# Designing a minibinder for an ABC transporter ATP-binding protein

The target is an inner membrane ABC transporter ATP-binding protein from Enterobacteriaceae.

Target sequence: MSQTPLIKSGLLKEIICKALPLPVDDKSLSEVLHQVGLGKLAARIHDHDRWGDILSSGEKQRIALARLILRRPKWIFLDETTSHLEEQEAIRLLRLVREKLPTSGVIMVTHQPGVWNLADDICDISTVL

Starting binder: MDLFLKVKSKKKVDFETIKNSPDLFYISSEDEDEETYEEKLEEFLDLIKAFSEKSGFTFKAPA

Predicted starting complex, target first:
Amino acid sequence: MSQTPLIKSGLLKEIICKALPLPVDDKSLSEVLHQVGLGKLAARIHDHDRWGDILSSGEKQRIALARLILRRPKWIFLDETTSHLEEQEAIRLLRLVREKLPTSGVIMVTHQPGVWNLADDICDISTVL
Amino acid sequence: MDLFLKVKSKKKVDFETIKNSPDLFYISSEDEDEETYEEKLEEFLDLIKAFSEKSGFTFKAPA
């Protein structure tokens, strides 16, 4: 099942928390929204709207990272996951993910050079493909 | 195209087992339905496997 589902219309809390294994209370959701830079949405988690039309690509990427933090998976595969975010913000968010999920395994593909410095190992796959 | 990765673990990674695991969280660059999701995940895994095989780099599972 997709972990970055197509965001449509509906209740914001239900959209963000869709398919998460445990219930998320409003306080926890608000806290993670603030942490990922979506503090303006924290007051709107009970609003029904056309969120797929309202949210920018960068905001959708921040929501995907919020879902990641709430899900707490063992394996994290990130495929250009911060591409619509400015590099300094991408660095901040990926540091946040590492702080919240320090034991998870992460494999990320990105073209953002500042993000490379967060990696334990950096590999240029262009030499293989 | 540039690639980087981070894998911290002492165990060798079994990508076919991980692909179907409920402990996997895959985020692509775009919104996807279920068919597109599986196709994108397969492409991502093929990229990582090809890199591992050609370079000799070994991905290890988290502790």

Every structure and effect described here comes from comparing computer predictions of the interface, and none is measured.

## Helix 2, the loops and the start of strand 1

How is predicted binding affected by V13Q+E34M+F44N in the binder? Negatively, so the starting design remains the parent, meaning the best design so far. In the parent, V13 rests against target W75, E34 hydrogen-bonds to the backbone of target S2, and F44 in helix 2 covers target F77, D79, I107 and V109. The mutant cannot be placed reliably on the target, so its contacts are unknown and no single substitution can be blamed.

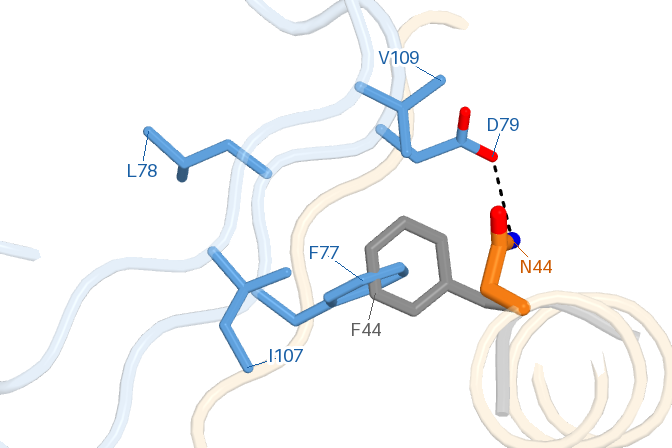
F44N is shown with target F77, L78, D79, I107 and V109, with the old side chain gray, the new one orange and target residues blue. These views use one predicted model apiece and draw its polar contacts as dashes; the text follows the consensus of the predictions, so the two can differ.

What happens to predicted binding in the E32Q mutant? It likely stays put, and the parent is kept. Loop residue E32 only grazes the target's N-terminal stretch. Q32 makes backbone hydrogen bonds with target T4 and L6, plus a further hydrogen bond to T4, yet these bring no clear benefit.

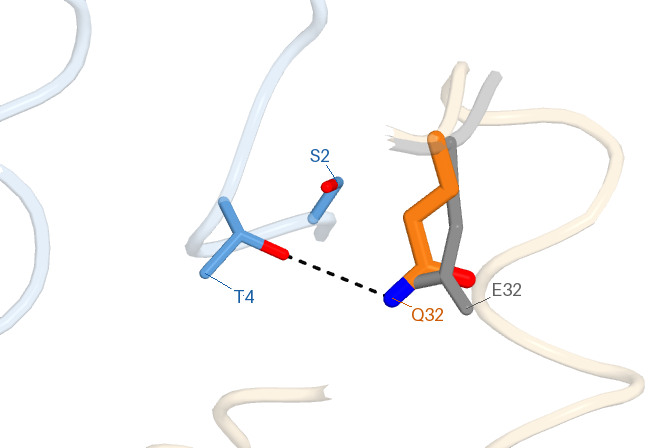
E32Q is shown with target S2 and T4.

Does D2K give the binder better predicted affinity than the parent has? Yes, and this mutant becomes the parent. D2, in strand 1, makes little contact, whereas K2 forms a backbone hydrogen bond with target T110 and lies against target W116 and D124. Nearby, binder L5 gains a backbone bond with target D120. Removing a negative charge near D124 and supplying a longer side chain plausibly helps the strand settle.

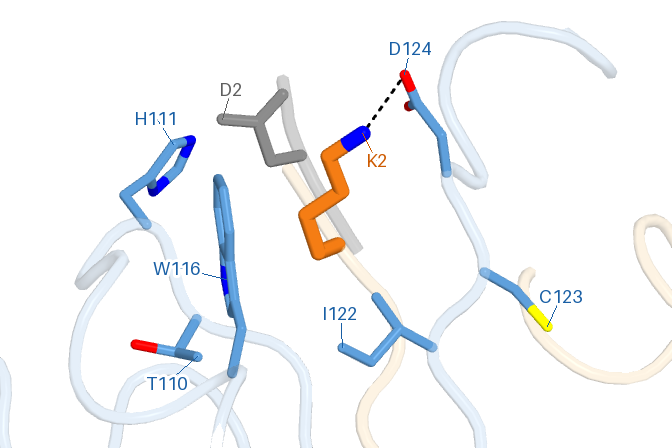
D2K is shown with target T110, H111, W116, I122, C123 and D124.

Should the F44K mutant be considered a downgrade from the parent? No, it is predicted to be essentially a lateral move, and F44 stays. The lysine gives up the ring's contacts with target L78, I107 and V109, but still reaches F77 and forms a salt bridge with D79. The charge pair may make up for the lost hydrophobic contact.

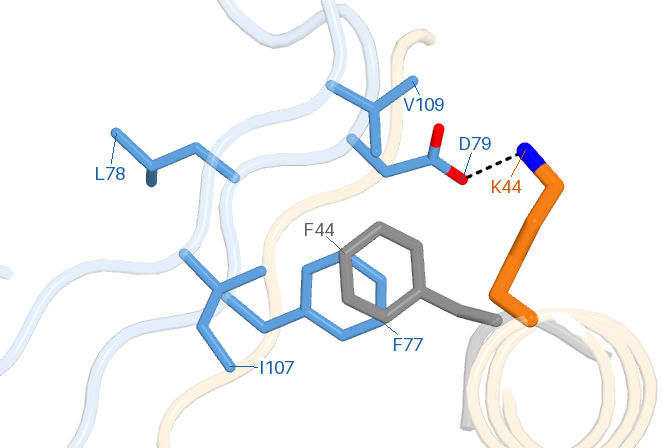
F44K is shown with target F77, L78, D79, I107 and V109.

## The two strands and their neighbours

Is the F4L+L24I+F25E mutant expected to be worse at binding than the parent? No, they are comparable, and none of the substitutions is kept. In strand 1, L4 retains contact with target M108 and A119 and exchanges L118 for T110, V115 and W116. In strand 2, I24 sits against target W75 and F77, as the leucine does. E25 loses the phenylalanine's contact with target R67 but forms a salt bridge with R71. The backbone bonds at positions 4 and 25 survive, which may explain the tolerance.

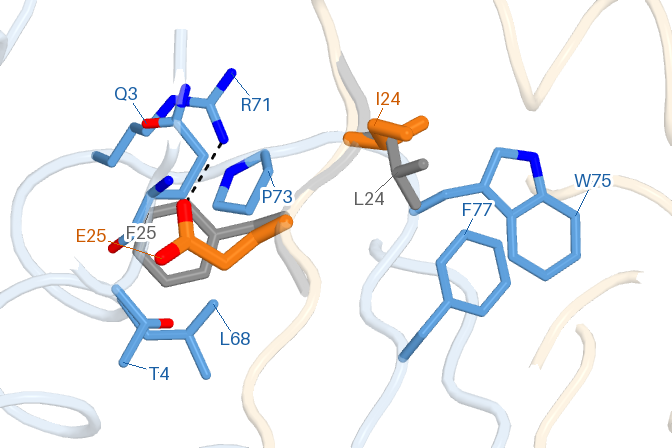
F25E and L24I are shown with target Q3, T4, L68, R71, P73, W75 and F77.

Does P22E render the binder less effective in the predictions? No, it is about equally effective, so P22 stays. Both residues hydrogen-bond to target R71 through the binder's loop backbone, a contact that needs no particular side chain. The glutamate forms no salt bridge with that arginine.

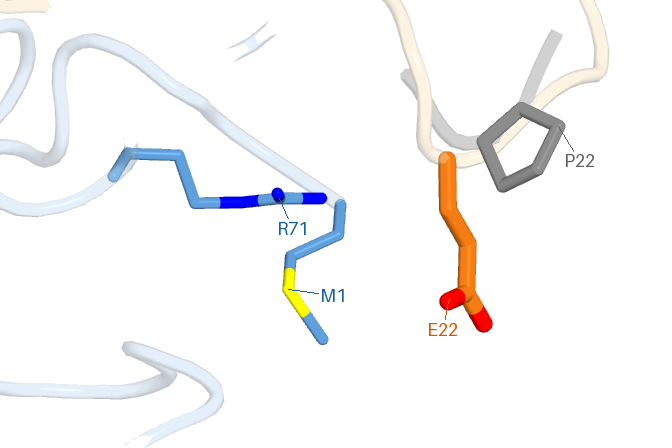
P22E is shown with target M1 and R71.

How is modelled binding affected by F4V? Negatively, and the parent stands. V4 keeps the backbone bond to target M108 and touches M108, W116 and A119, but loses L118. Farther off, binder S29, E30 and D31 lose hydrogen bonds to the target. Leucine also gives up L118 in a mutant that holds level, so the likelier problem is that valine is too short to fill this hydrophobic site.

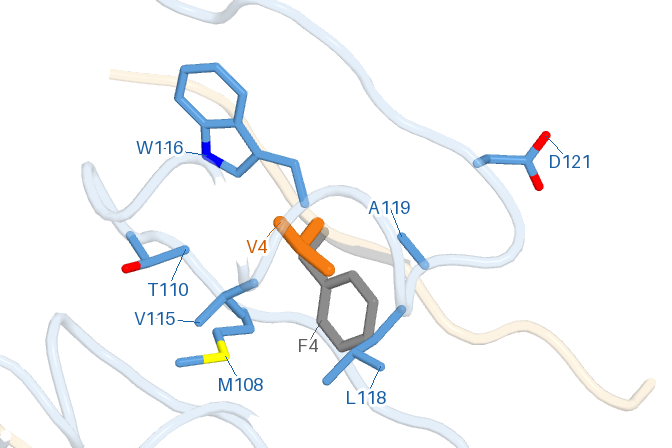
F4V is shown with target M108, T110, V115, W116, L118, A119 and D121.

What happens to predicted binding with F4L+I27V+E32I? It likely changes little, and the set is not adopted. L4 again reaches target V115 and W116. In strand 2, V27 loses the isoleucine's contacts with target A64 and L68, but keeps L78, T81 and the backbone bonds to F77, D79 and T81. I32 adds a backbone bond with target T4. Small gains and losses could be cancelling.

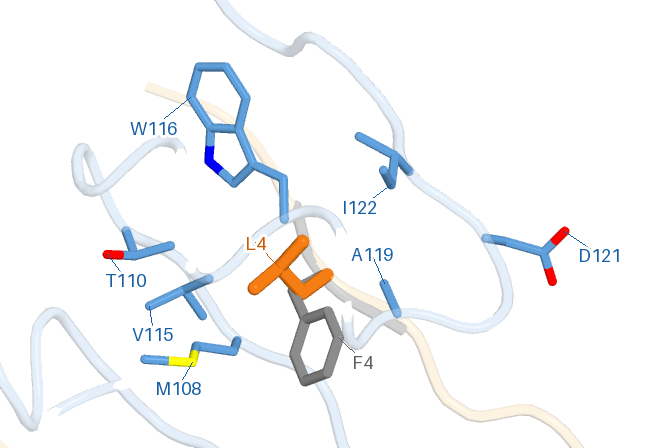
F4L is shown with target M108, T110, V115, W116, A119, D121 and I122.

Does F4Y give better computed affinity than the parent has? No, about equal affinity, and the parent is unchanged. Tyrosine preserves the ring's contacts with target M108, L118 and A119, adds V106, and hydrogen-bonds to the backbone of L118. The site appears to have room for a hydroxyl without rewarding it, perhaps because the new bond only replaces one to water.

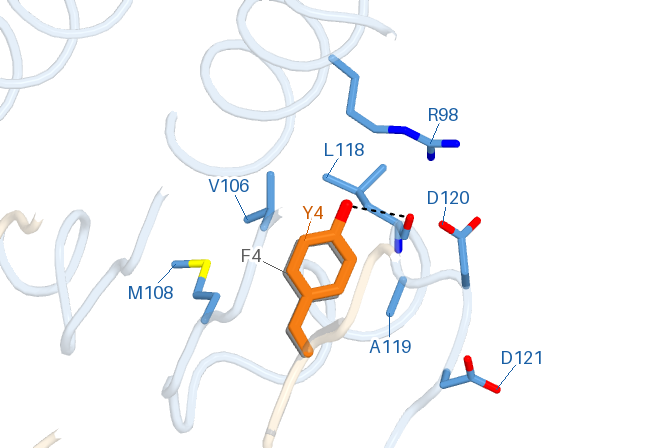
F4Y is shown with target R98, V106, M108, L118, A119, D120 and D121.

Should the S28L mutant count as a downgrade? Yes, a large one in the predictions, and it is discarded. S28, just past strand 2, only brushes target D79 and T81, and the mutant yields no dependable bound arrangement. Those slight contacts do not explain the drop. Since binder I27 and S29 both make backbone bonds with target D79, a bulky residue between them may disturb the pairing.

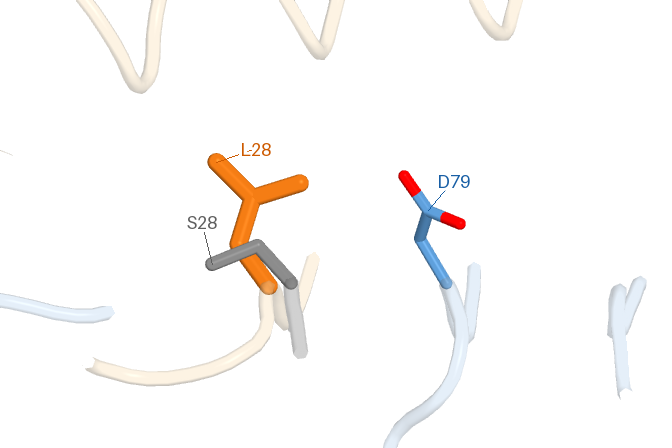
S28L is shown with target D79.

Is the K6R+I27E+F51M mutant predicted to be worse at binding than the parent? Yes, worse, so it is set aside. In strand 1, R6 keeps the backbone bond to target V106 but no longer rests against that residue. E27 loses contact with target L68 and L78 and the backbone bond to T81. In helix 2, M51 touches target C123, I125 and V128, just as F51 does. A charge in the hydrophobic site at position 27 is a reasonable suspect, though it is not tested alone.

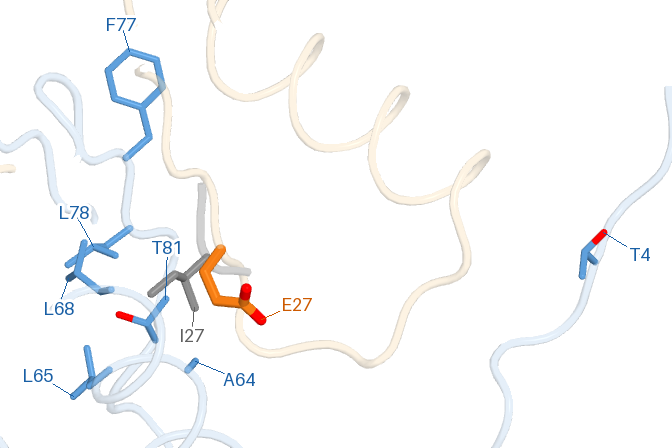
I27E is shown with target T4, A64, L65, L68, F77, L78 and T81.

Does F4L+L24I+E32I render the binder less effective? No, it is predicted to be more effective, and all three substitutions pass into the new parent. The contacts do not readily explain this. L4 and I32 touch the target only lightly here, while I24 keeps target F77, loses W75 and gains a backbone hydrogen bond to Q3. Neighbouring binder D23 gains a salt bridge with target R71, which may help. Each substitution has appeared in a mutant with no net gain, so the credit belongs to the combination.

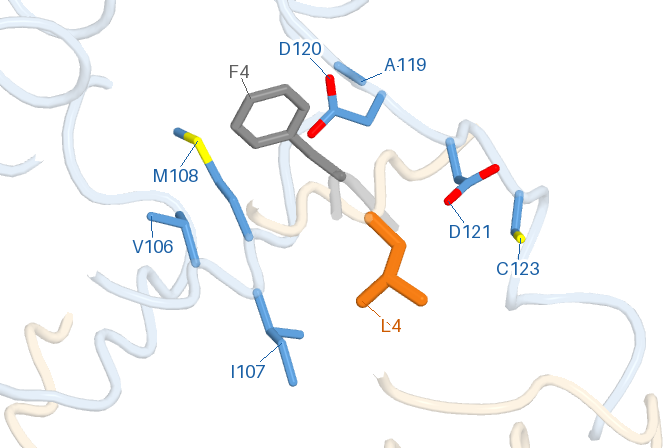
F4L is shown with target V106, I107, M108, A119, D120, D121 and C123.

## Helix 2 and the binder's C-terminal loop

How is predicted binding affected by F51W? It isn't, really, and F51 is retained. Tryptophan lies against the same target residues, C123, I125 and V128. This hydrophobic patch seems to accept a larger ring but offers it no new partner.

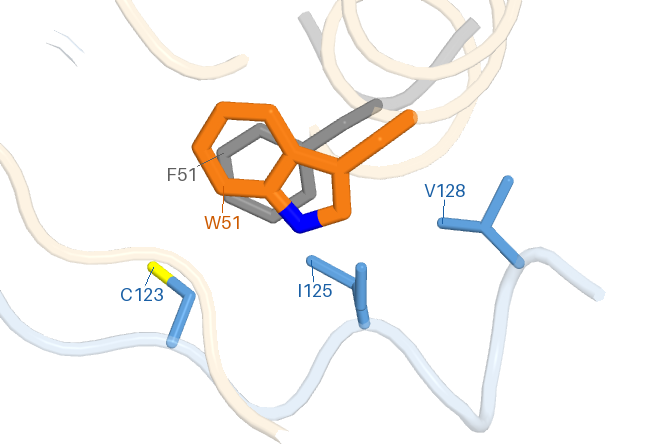
F51W is shown with target C123, I125 and V128.

What happens to modelled binding in the F51D mutant? It likely goes down, leaving the parent in place. Aspartate still touches target I125 but loses C123 and V128. A short, charged side chain probably covers this patch poorly and is costly to pull away from water.

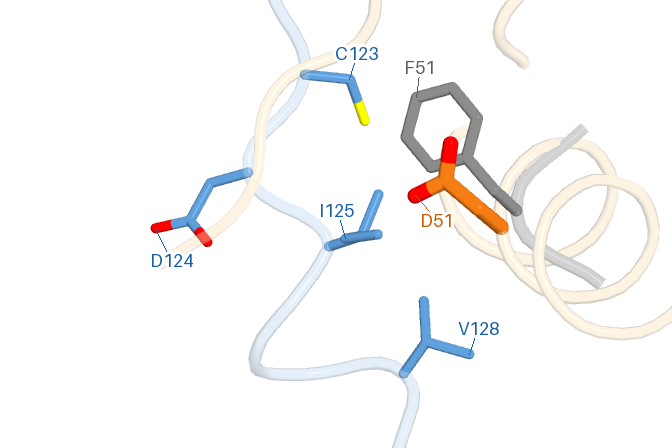
F51D is shown with target C123, D124, I125 and V128.

Does P62E give the binder better predicted affinity than the parent has? No, poorer affinity, so the proline stays. P62, in the C-terminal loop, nestles against target K74, W75, S104 and G105, whereas E62 makes no lasting contact, even with the lysine. Proline's rigid, nonpolar ring probably holds the tail against W75 in a way that flexible glutamate cannot.

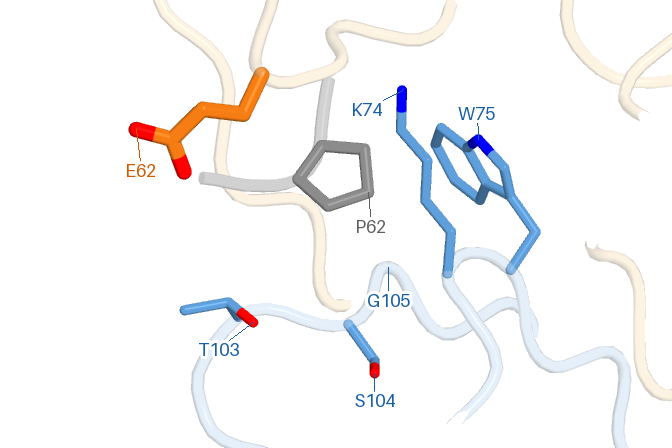
P62E is shown with target K74, W75, T103, S104 and G105.

Is the E34W mutant a downgrade from the parent? Yes, the prediction makes it one, and E34 is kept. This helix 2 glutamate touches target M1 and S2 and hydrogen-bonds to the S2 backbone. Tryptophan retains only the M1 contact, suggesting that a polar partner suits the target's N-terminus better than added bulk does.

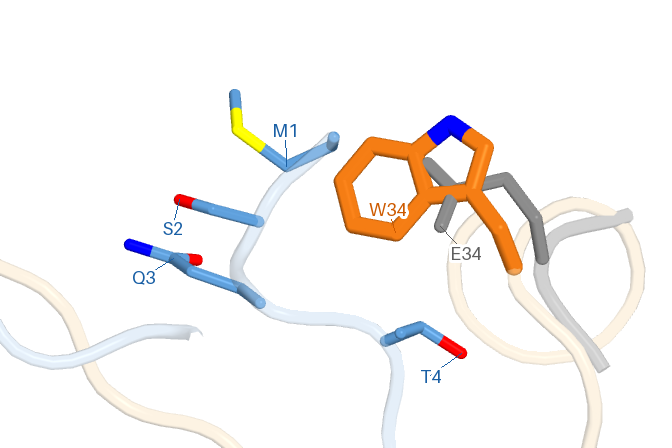
E34W is shown with target M1, S2, Q3 and T4.

## Strand 1 near target V106

Is the K6F mutant expected to be worse at binding than the parent? No, it is far better, and it becomes the parent. K6 contributes only a backbone bond with target V106, and in earlier models its charge sits close to the like charge of target R98. F6 keeps the bond and settles against R98, V106, L118 and A119. The ring probably fills a largely hydrophobic site while removing repulsion, which arginine at this position would retain. Binder M1 also gains a backbone bond with target I125.

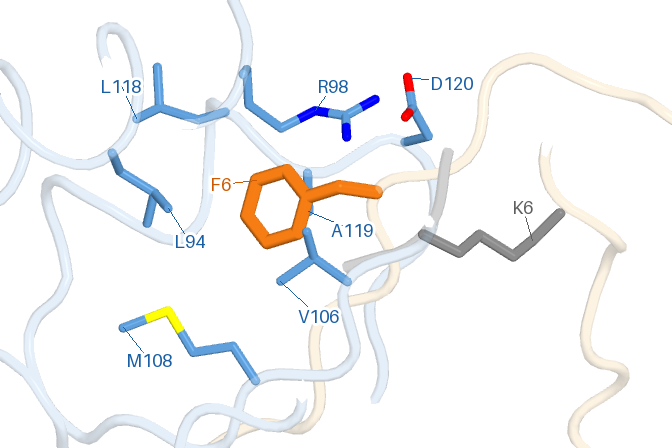
K6F is shown with target L94, R98, V106, M108, L118, A119 and D120.

## What the target wants

The best design overall carries D2K+F4L+K6F+L24I+E32I. Its interface is modelled with confidence, and its predicted binding is far better than that of the starting design.

Final binder: MKLLLFVKSKKKVDFETIKNSPDIFYISSEDIDEETYEEKLEEFLDLIKAFSEKSGFTFKAPA

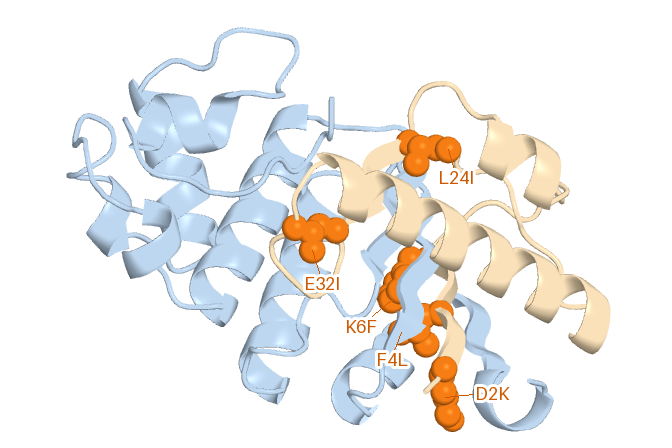
The whole final complex is shown with the target pale blue, the binder pale orange and the side chains that differ from the start as orange spheres.

The predictions favor a binder that pairs backbone to backbone with the target in two places. Strand 1 bonds with target V106, M108, T110, D120, D121 and C123, while strand 2 and its flanking residues bond with target W75, F77 and D79.

On strand 1, they favor phenylalanine at binder position 6, beside target R98 and V106, and lysine over aspartate at position 2, near target D124. Position 4 suits a sizeable hydrophobic residue such as leucine, phenylalanine or tyrosine. Around strand 2, the favored choices are a branched hydrophobic residue at 27 and the small serine at 28, while the isoleucines at 24 and 32 are supported only in combination with L4. Elsewhere, the models prefer an aromatic ring at 51, proline at 62 and glutamate at 34. Position 44 accepts either phenylalanine or a lysine that pairs with target D79, and position 22 accepts proline or glutamate.

The predictions argue most strongly against leucine at binder position 28. They also disfavor valine at 4, a positive charge at 6, tryptophan at 34, and acidic residues at 51, 62 and possibly 27. Extra hydrogen bonds, as with Q32 and Y4, do not by themselves improve predicted binding.